Side-chain changes in a minibinder against a DUF7734 protein

The target was a DUF7734 domain-containing protein from an unclassified Picosynechococcus.

Target sequence: MTHQSTDFSRLAKHLEAYTRKYAHEVLLLHLGHGEIEDQIIIFKGFSSSLMQPTDYNPDNPVLAEMPILRIDRLQSPYNPNQPIFLEQNLSLEQMQQYLSDADIC

Starting binder sequence: SNGLPDIIPVILKDLHDKLSFLLERVRKNGGKISPTTLSHFKSNKKVFEDVMKEYKINKKDKTKKEQKAIEKKAKEIRKIIKKLEKYEKANQ

Computed backbone of the complex, before any changes:
């Protein structure tokens, strides 16, 4: 059992709350640990992994403890051919400040 | 163009999996829906409605193959939702 899953779960709930409050925004989280990467989309309170085609090494526990490297704010409705970025490459610290300013944490 | 994936199929696949899990949980518990399961069902149903609204806005920007795949998945999800609604009604 890892304490980081509890910290991620709490943070994920705050980010989900943000996308419910600001329903015209979608958040894209860029996660990484070493050479392993993932992307998570958060849409109106719903988090979904965008899963990269990668080798599925069953002995690799790193995916469960993957840090958030940066966050993008995208406009909803989302068109992948013409995405509208409201802001790109937010640090987690800056995003946490936005959560605080919105009275979510 | 800039390499971002379409979120509609991704969200629908995840919704299908999560709603299927909830339906199986309800069936294994004799049709009883816990408050936690009900909360997850209502939340996922709303997300499904919202993602389908988003799909309708951008539908014409997708190929017919993409549209067909999305609409097939949506039809499967609607069937699961109807079954869960039937259980929800029985629990009231």

All structures and binding outcomes below came from prediction, and none from measurement.

1. The starting binder served as the first template, the best design so far against which a candidate was judged. D50Y changed a residue in its second helix that lay against the target's Phe43 and Lys44. Predicted binding was far weaker, and the template was kept. Tyr50 reached target Pro77 and hydrogen-bonded to the Tyr78 backbone, but binder Glu54 lost its contact with target Phe43 and its hydrogen bond to Ser76. The large ring probably intruded on its neighbour's site.

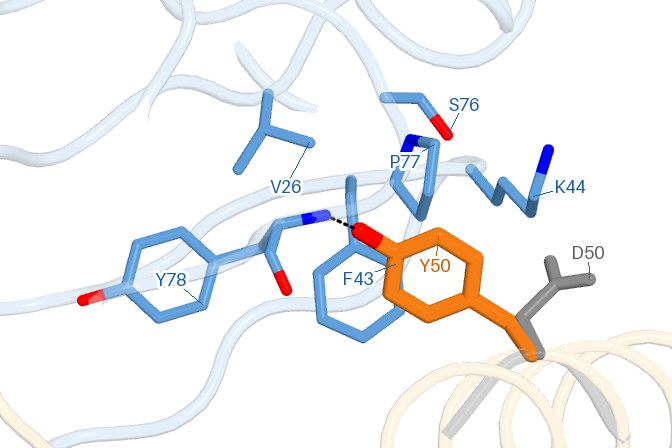
D50Y near target Phe43, Lys44, Pro77 and Tyr78, with the template overlaid on the candidate's pose, the old side chain gray, the new one orange and target residues blue. Only one of the repeated predictions is pictured each time, with dashes for its possible hydrogen bonds; some don't hold up in repeat predictions, and the text doesn't count them.

2. S1N altered the binder's first residue, which only grazed target Asn81. The score was essentially unchanged, and the change was not adopted. Asn1 formed hydrogen bonds with the backbone of target Pro80 and Asn81, but at a flexible chain end such bonds may do little more than replace bonds to water.

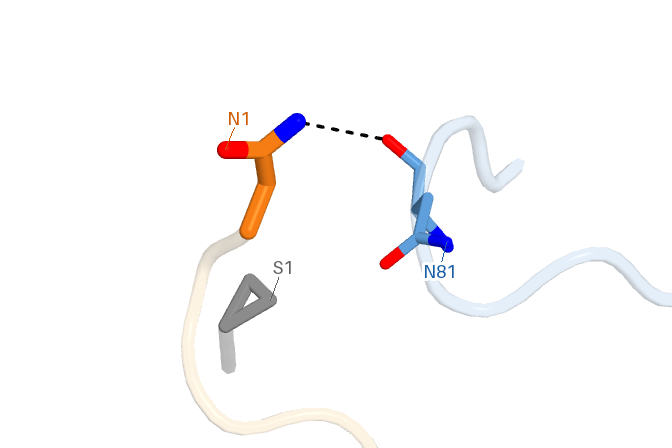
S1N beside target Asn81.

3. V51L lengthened a side chain in the second helix that rested on target Phe43. The modelled interface improved, and this candidate became the template. Leu51 still touched Phe43, while binder Pro5 gained contacts with Leu28 and Ile41 on the target's strands. The extra carbon may have filled the space beside the ring better and let the binder settle more closely.

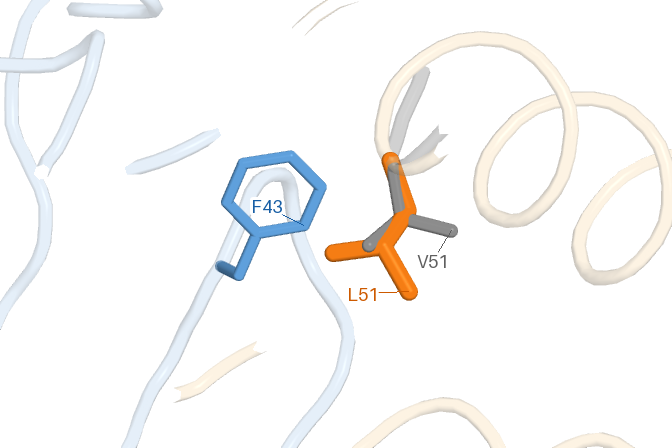
V51L beside target Phe43.

4. In P5Y/I7L, the loop proline had touched target Leu28, Ile41 and Leu50 and made a backbone hydrogen bond to Tyr78, while the isoleucine, early in the first helix, had met target Ile41, Phe43 and Tyr78. By the model, this candidate was far less likely to bind. It could not be placed reliably on the target. Losing proline's rigidity or isoleucine's shape could have spoiled a close fit, but the effects were not separable.

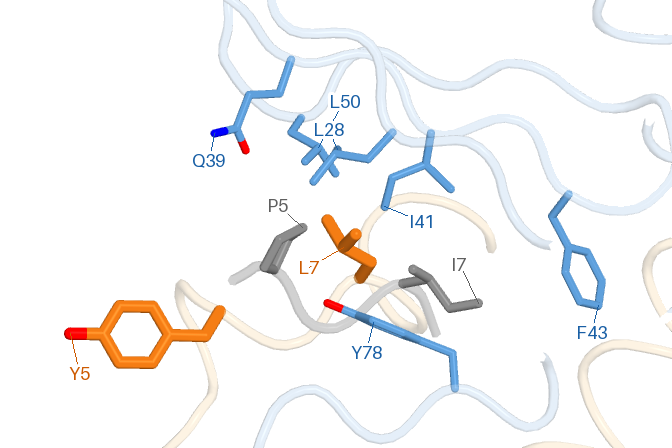
P5Y/I7L overlaid on the template's pose, near target Leu28, Ile41, Phe43, Leu50 and Tyr78.

5. V47D put an acid in the second helix, where valine had contacted target Phe43 and Phe46. The candidate was far inferior by the score, and its position on the target was uncertain. A likely reason was the cost of stripping water from a carboxylate to set it against nonpolar rings.

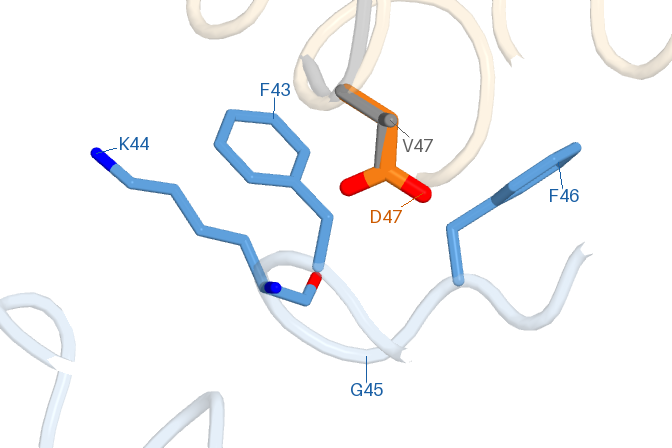
V47D overlaid on the template's pose, near target Phe43 and Phe46.

6. L51Y replaced the binder leucine that leaned on target Phe43. Predicted binding became much weaker, with no dependable arrangement of the complex. Tyrosine was probably too bulky for a space that accommodated valine and leucine.

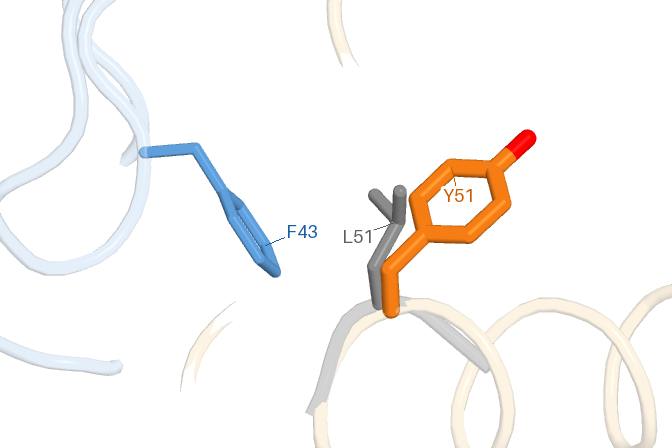
L51Y overlaid on the template's pose, beside target Phe43.

7. L4Y/I11Y changed a loop leucine that touched target Pro80, Pro83 and Phe85, and a first-helix isoleucine that touched target Phe43 and Phe46. The modelled interface deteriorated sharply. Tyr4 added target Leu28, and Tyr11 hydrogen-bonded to the target backbone at Ile41, Phe43 and Phe46, but binder Val47 came away from Phe43. The rings may have disturbed the existing packing despite their added contacts, though neither could be blamed alone.

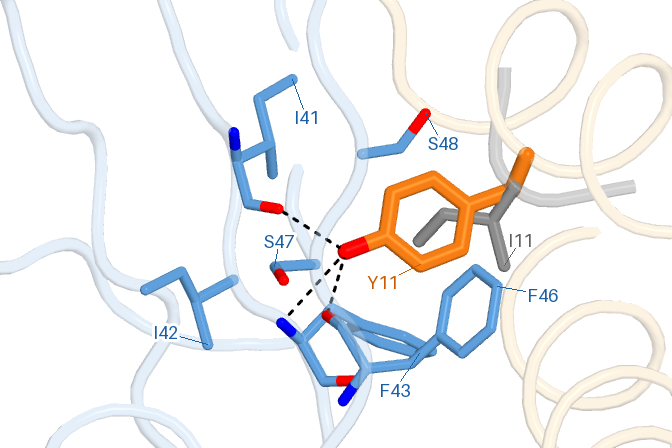
I11Y among target Ile41, Phe43, Phe46 and Ser48.

8. V47K placed a positive charge where the binder's valine met target Phe43 and Phe46. The model rated this candidate much less likely to bind. Lys47 kept only Phe46, and binder Pro5 lost target Leu28 and Ile41. A new salt bridge between binder Glu54 and target Lys44 evidently did not compensate. Together with V47D, this suggested that the aromatic patch disfavored either charge.

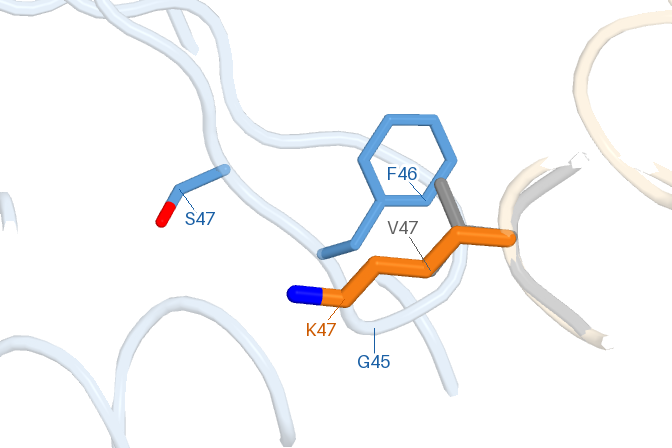
V47K near target Gly45, Phe46 and Ser47, with the template overlaid on the candidate's pose.

9. L4V/D6I altered the binder's opening loop, where Leu4 lay against target Pro80, Pro83 and Phe85, and Asp6 against Pro80. By the score, the result was far inferior. Val4 exchanged target Pro80 for Tyr78, Ile6 found no lasting partner, and binder Ile7 lost target Phe43. The loop may have slipped away from Pro80, through either change or both.

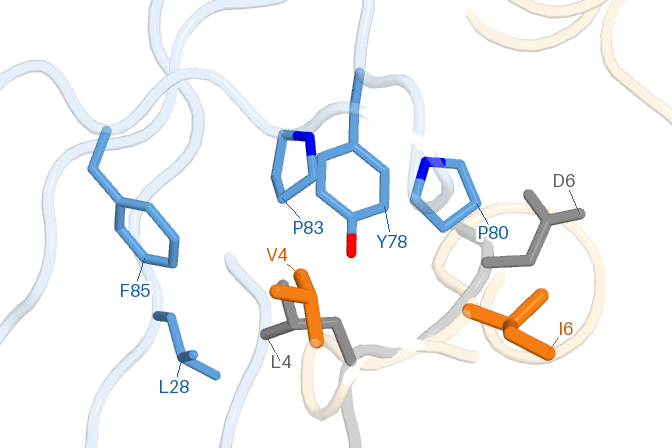
L4V/D6I near target Tyr78, Pro80, Pro83 and Phe85.

10. E54Y/N58G changed the second helix, where Glu54 touched target Phe43 and Pro77 and hydrogen-bonded to Ser76, and Asn58 touched target Asn79. Predicted binding was far weaker, and no trustworthy pose emerged. Tyrosine removed a carboxylate suited to the serine hydroxyl, and glycine tends to loosen helices, so either might have been responsible.

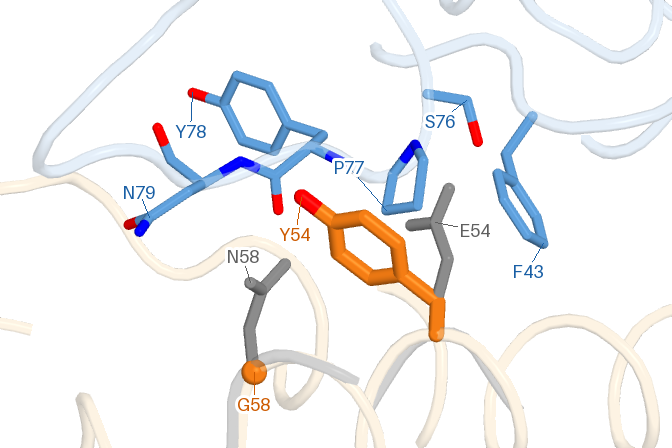
E54Y/N58G overlaid on the template's pose, near target Phe43, Ser76, Pro77 and Asn79.

11. L4M/D17G replaced the loop leucine that contacted target Pro80, Pro83 and Phe85, along with a first-helix aspartate that had no consistent partner on the target. Predicted binding was stronger, and both changes joined V51L in the template. Met4 kept leucine's contacts and added target Leu74 and Tyr78. Gly17 only brushed target Tyr56, but binder Lys18 now lay against that ring. Flexible methionine may have fitted the nonpolar patch better, and glycine may have made room for Tyr56, but neither change was tested alone.

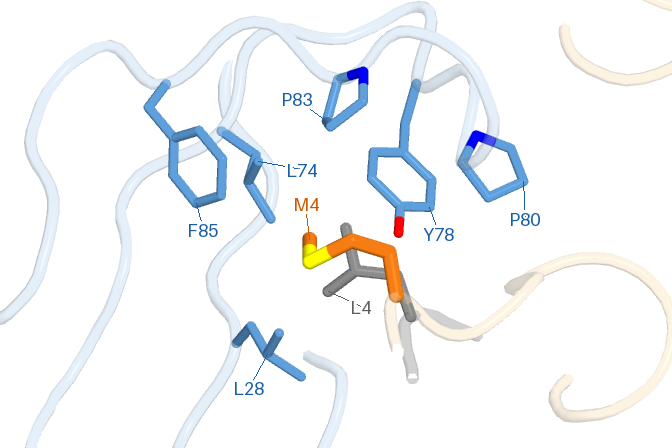
L4M among target Leu74, Tyr78, Pro80, Pro83 and Phe85.

12. L51F introduced a ring where the binder's leucine contacted target Phe43. The modelled interface deteriorated greatly. Phe51 still met Phe43, and polar contacts appeared elsewhere, but binder Met4 lost target Leu74, and binder Pro5 lost target Leu28 and Ile41. Since phenylalanine lacks tyrosine's hydroxyl, ring bulk seemed the common problem at this position.

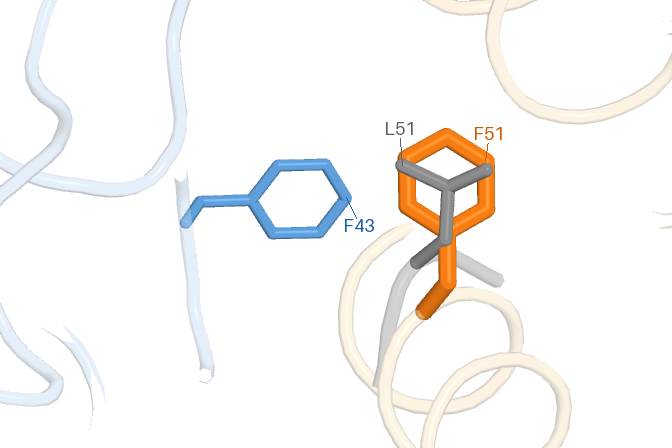
L51F beside target Phe43.

13. E54D shortened the binder acid that touched target Phe43 and Pro77 and hydrogen-bonded to Ser76 and the Tyr78 backbone. Predicted binding stayed about level, so the template kept glutamate. Asp54 retained the packing and the Ser76 bond, although both it and binder Asn58 lacked the bonds to Tyr78. Those backbone bonds therefore appeared dispensable here.

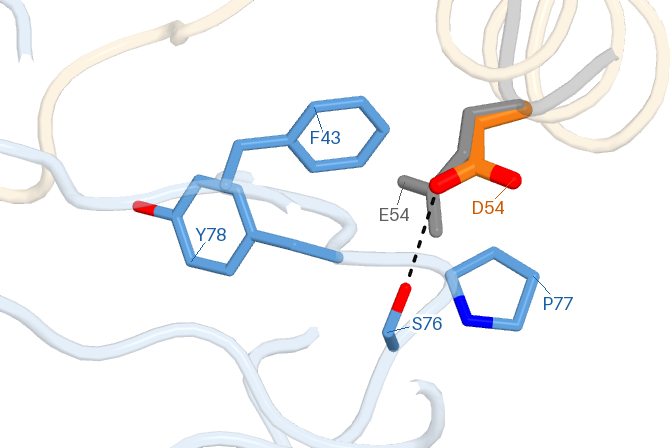
E54D near target Phe43, Ser76, Pro77 and Tyr78.

14. I11K put lysine in the first helix, where isoleucine sat against target Phe43 and Phe46. This candidate was far less likely to bind, by the model, which found no convincing placement for it. As at binder position 47, burying a charge against these rings was probably too costly.

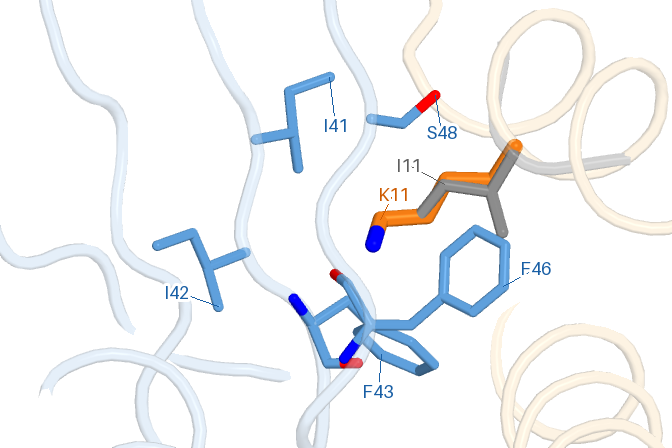
I11K overlaid on the template's pose, near target Ile41, Phe43 and Phe46.

15. K18N replaced a first-helix lysine that lay along target Phe46 and Tyr56. The candidate was inferior by the score. Asn18 instead hydrogen-bonded to target Lys44 and Ser76, which suggested a shifted pose, and binder Pro5 lost target Ile41. Lysine's long hydrocarbon stem can cover rings while its charge stays in water, something the short asparagine probably could not reproduce.

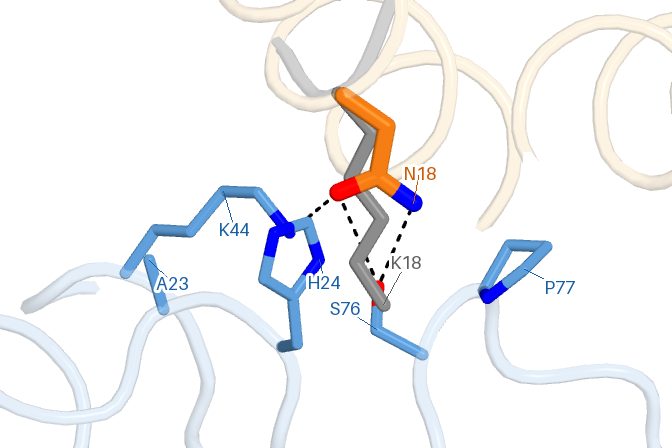
K18N near target Lys44 and Ser76, with the template overlaid on the candidate's pose.

16. L51Y was applied to the template that now carried Met4 and Gly17, in which Leu51 still rested on target Phe43. Predicted binding was much weaker, and the pose was unresolved. The intervening changes had apparently made no room for a ring at this position.

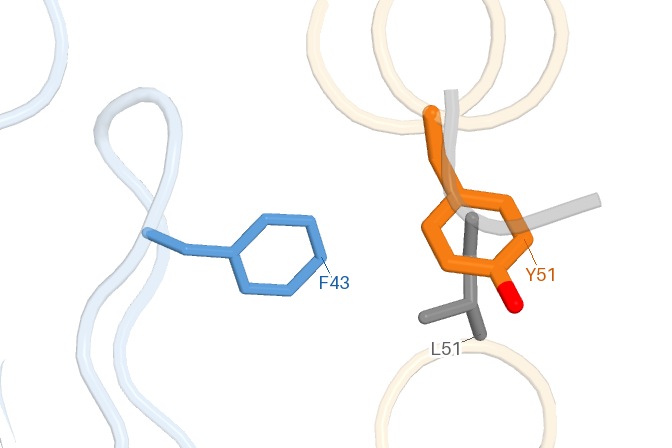
L51Y beside target Phe43.

17. G17M added a side chain in the first helix, where glycine made only glancing contact with target Tyr56. The modelled interface deteriorated, and glycine was retained. Met17 touched target Thr54 and Tyr56, but binder Lys18 lost Tyr56 and binder Val10 lost target Ile41. Methionine may have displaced a neighbour that made better use of the same ring.

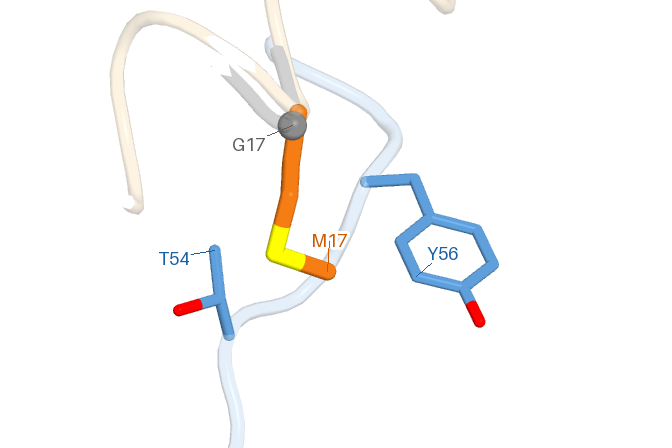
G17M beside target Thr54 and Tyr56.

The best design overall was candidate 11, which carried L4M/D17G/V51L. It was far superior to the starting binder by the score, and its interface was predicted with confidence.

Final binder sequence: SNGMPDIIPVILKDLHGKLSFLLERVRKNGGKISPTTLSHFKSNKKVFEDLMKEYKINKKDKTKKEQKAIEKKAKEIRKIIKKLEKYEKANQ

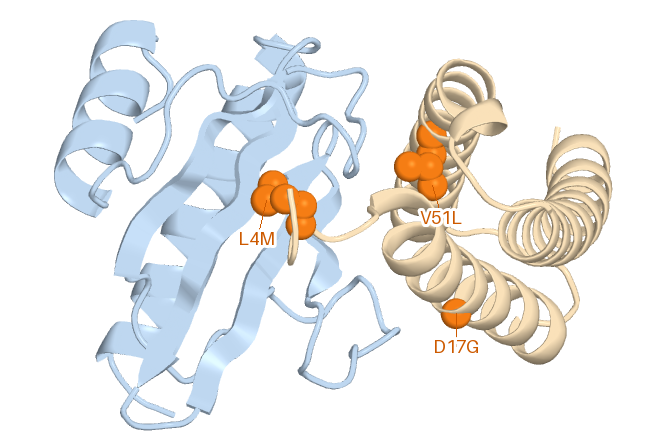
The whole final complex, with the target pale blue, the binder pale orange and the changes L4M/D17G/V51L as orange spheres.

The predictions favored a binder that covered the target's Ile41, Phe43 and Phe46 with moderately sized aliphatic side chains: Ile7, Ile11, Val47 and Leu51. In the binder's opening loop, they favored Pro5 against target Leu28, Ile41 and Leu50, and a flexible, nonpolar Met4 against the patch from target Leu74 to Phe85, although methionine's benefit was seen only together with Gly17. Near target Tyr56, the preferred binder pairing was a small residue at 17 and a long lysine at 18. Either acid served at binder position 54, bonding to target Ser76.

Other contacts in the final model were never varied directly, including binder Asp14 with target Ser48 and Thr54, binder Phe21 with target Tyr56 to Pro58, and a salt bridge from binder Arg25 to target Asp59.

The predictions argued against charge at binder position 47, lysine at 11, and aromatic rings at 50 or 51. Extra hydrogen bonds did not rescue candidates that lost existing packing, so a close nonpolar fit appeared to be the first thing to preserve.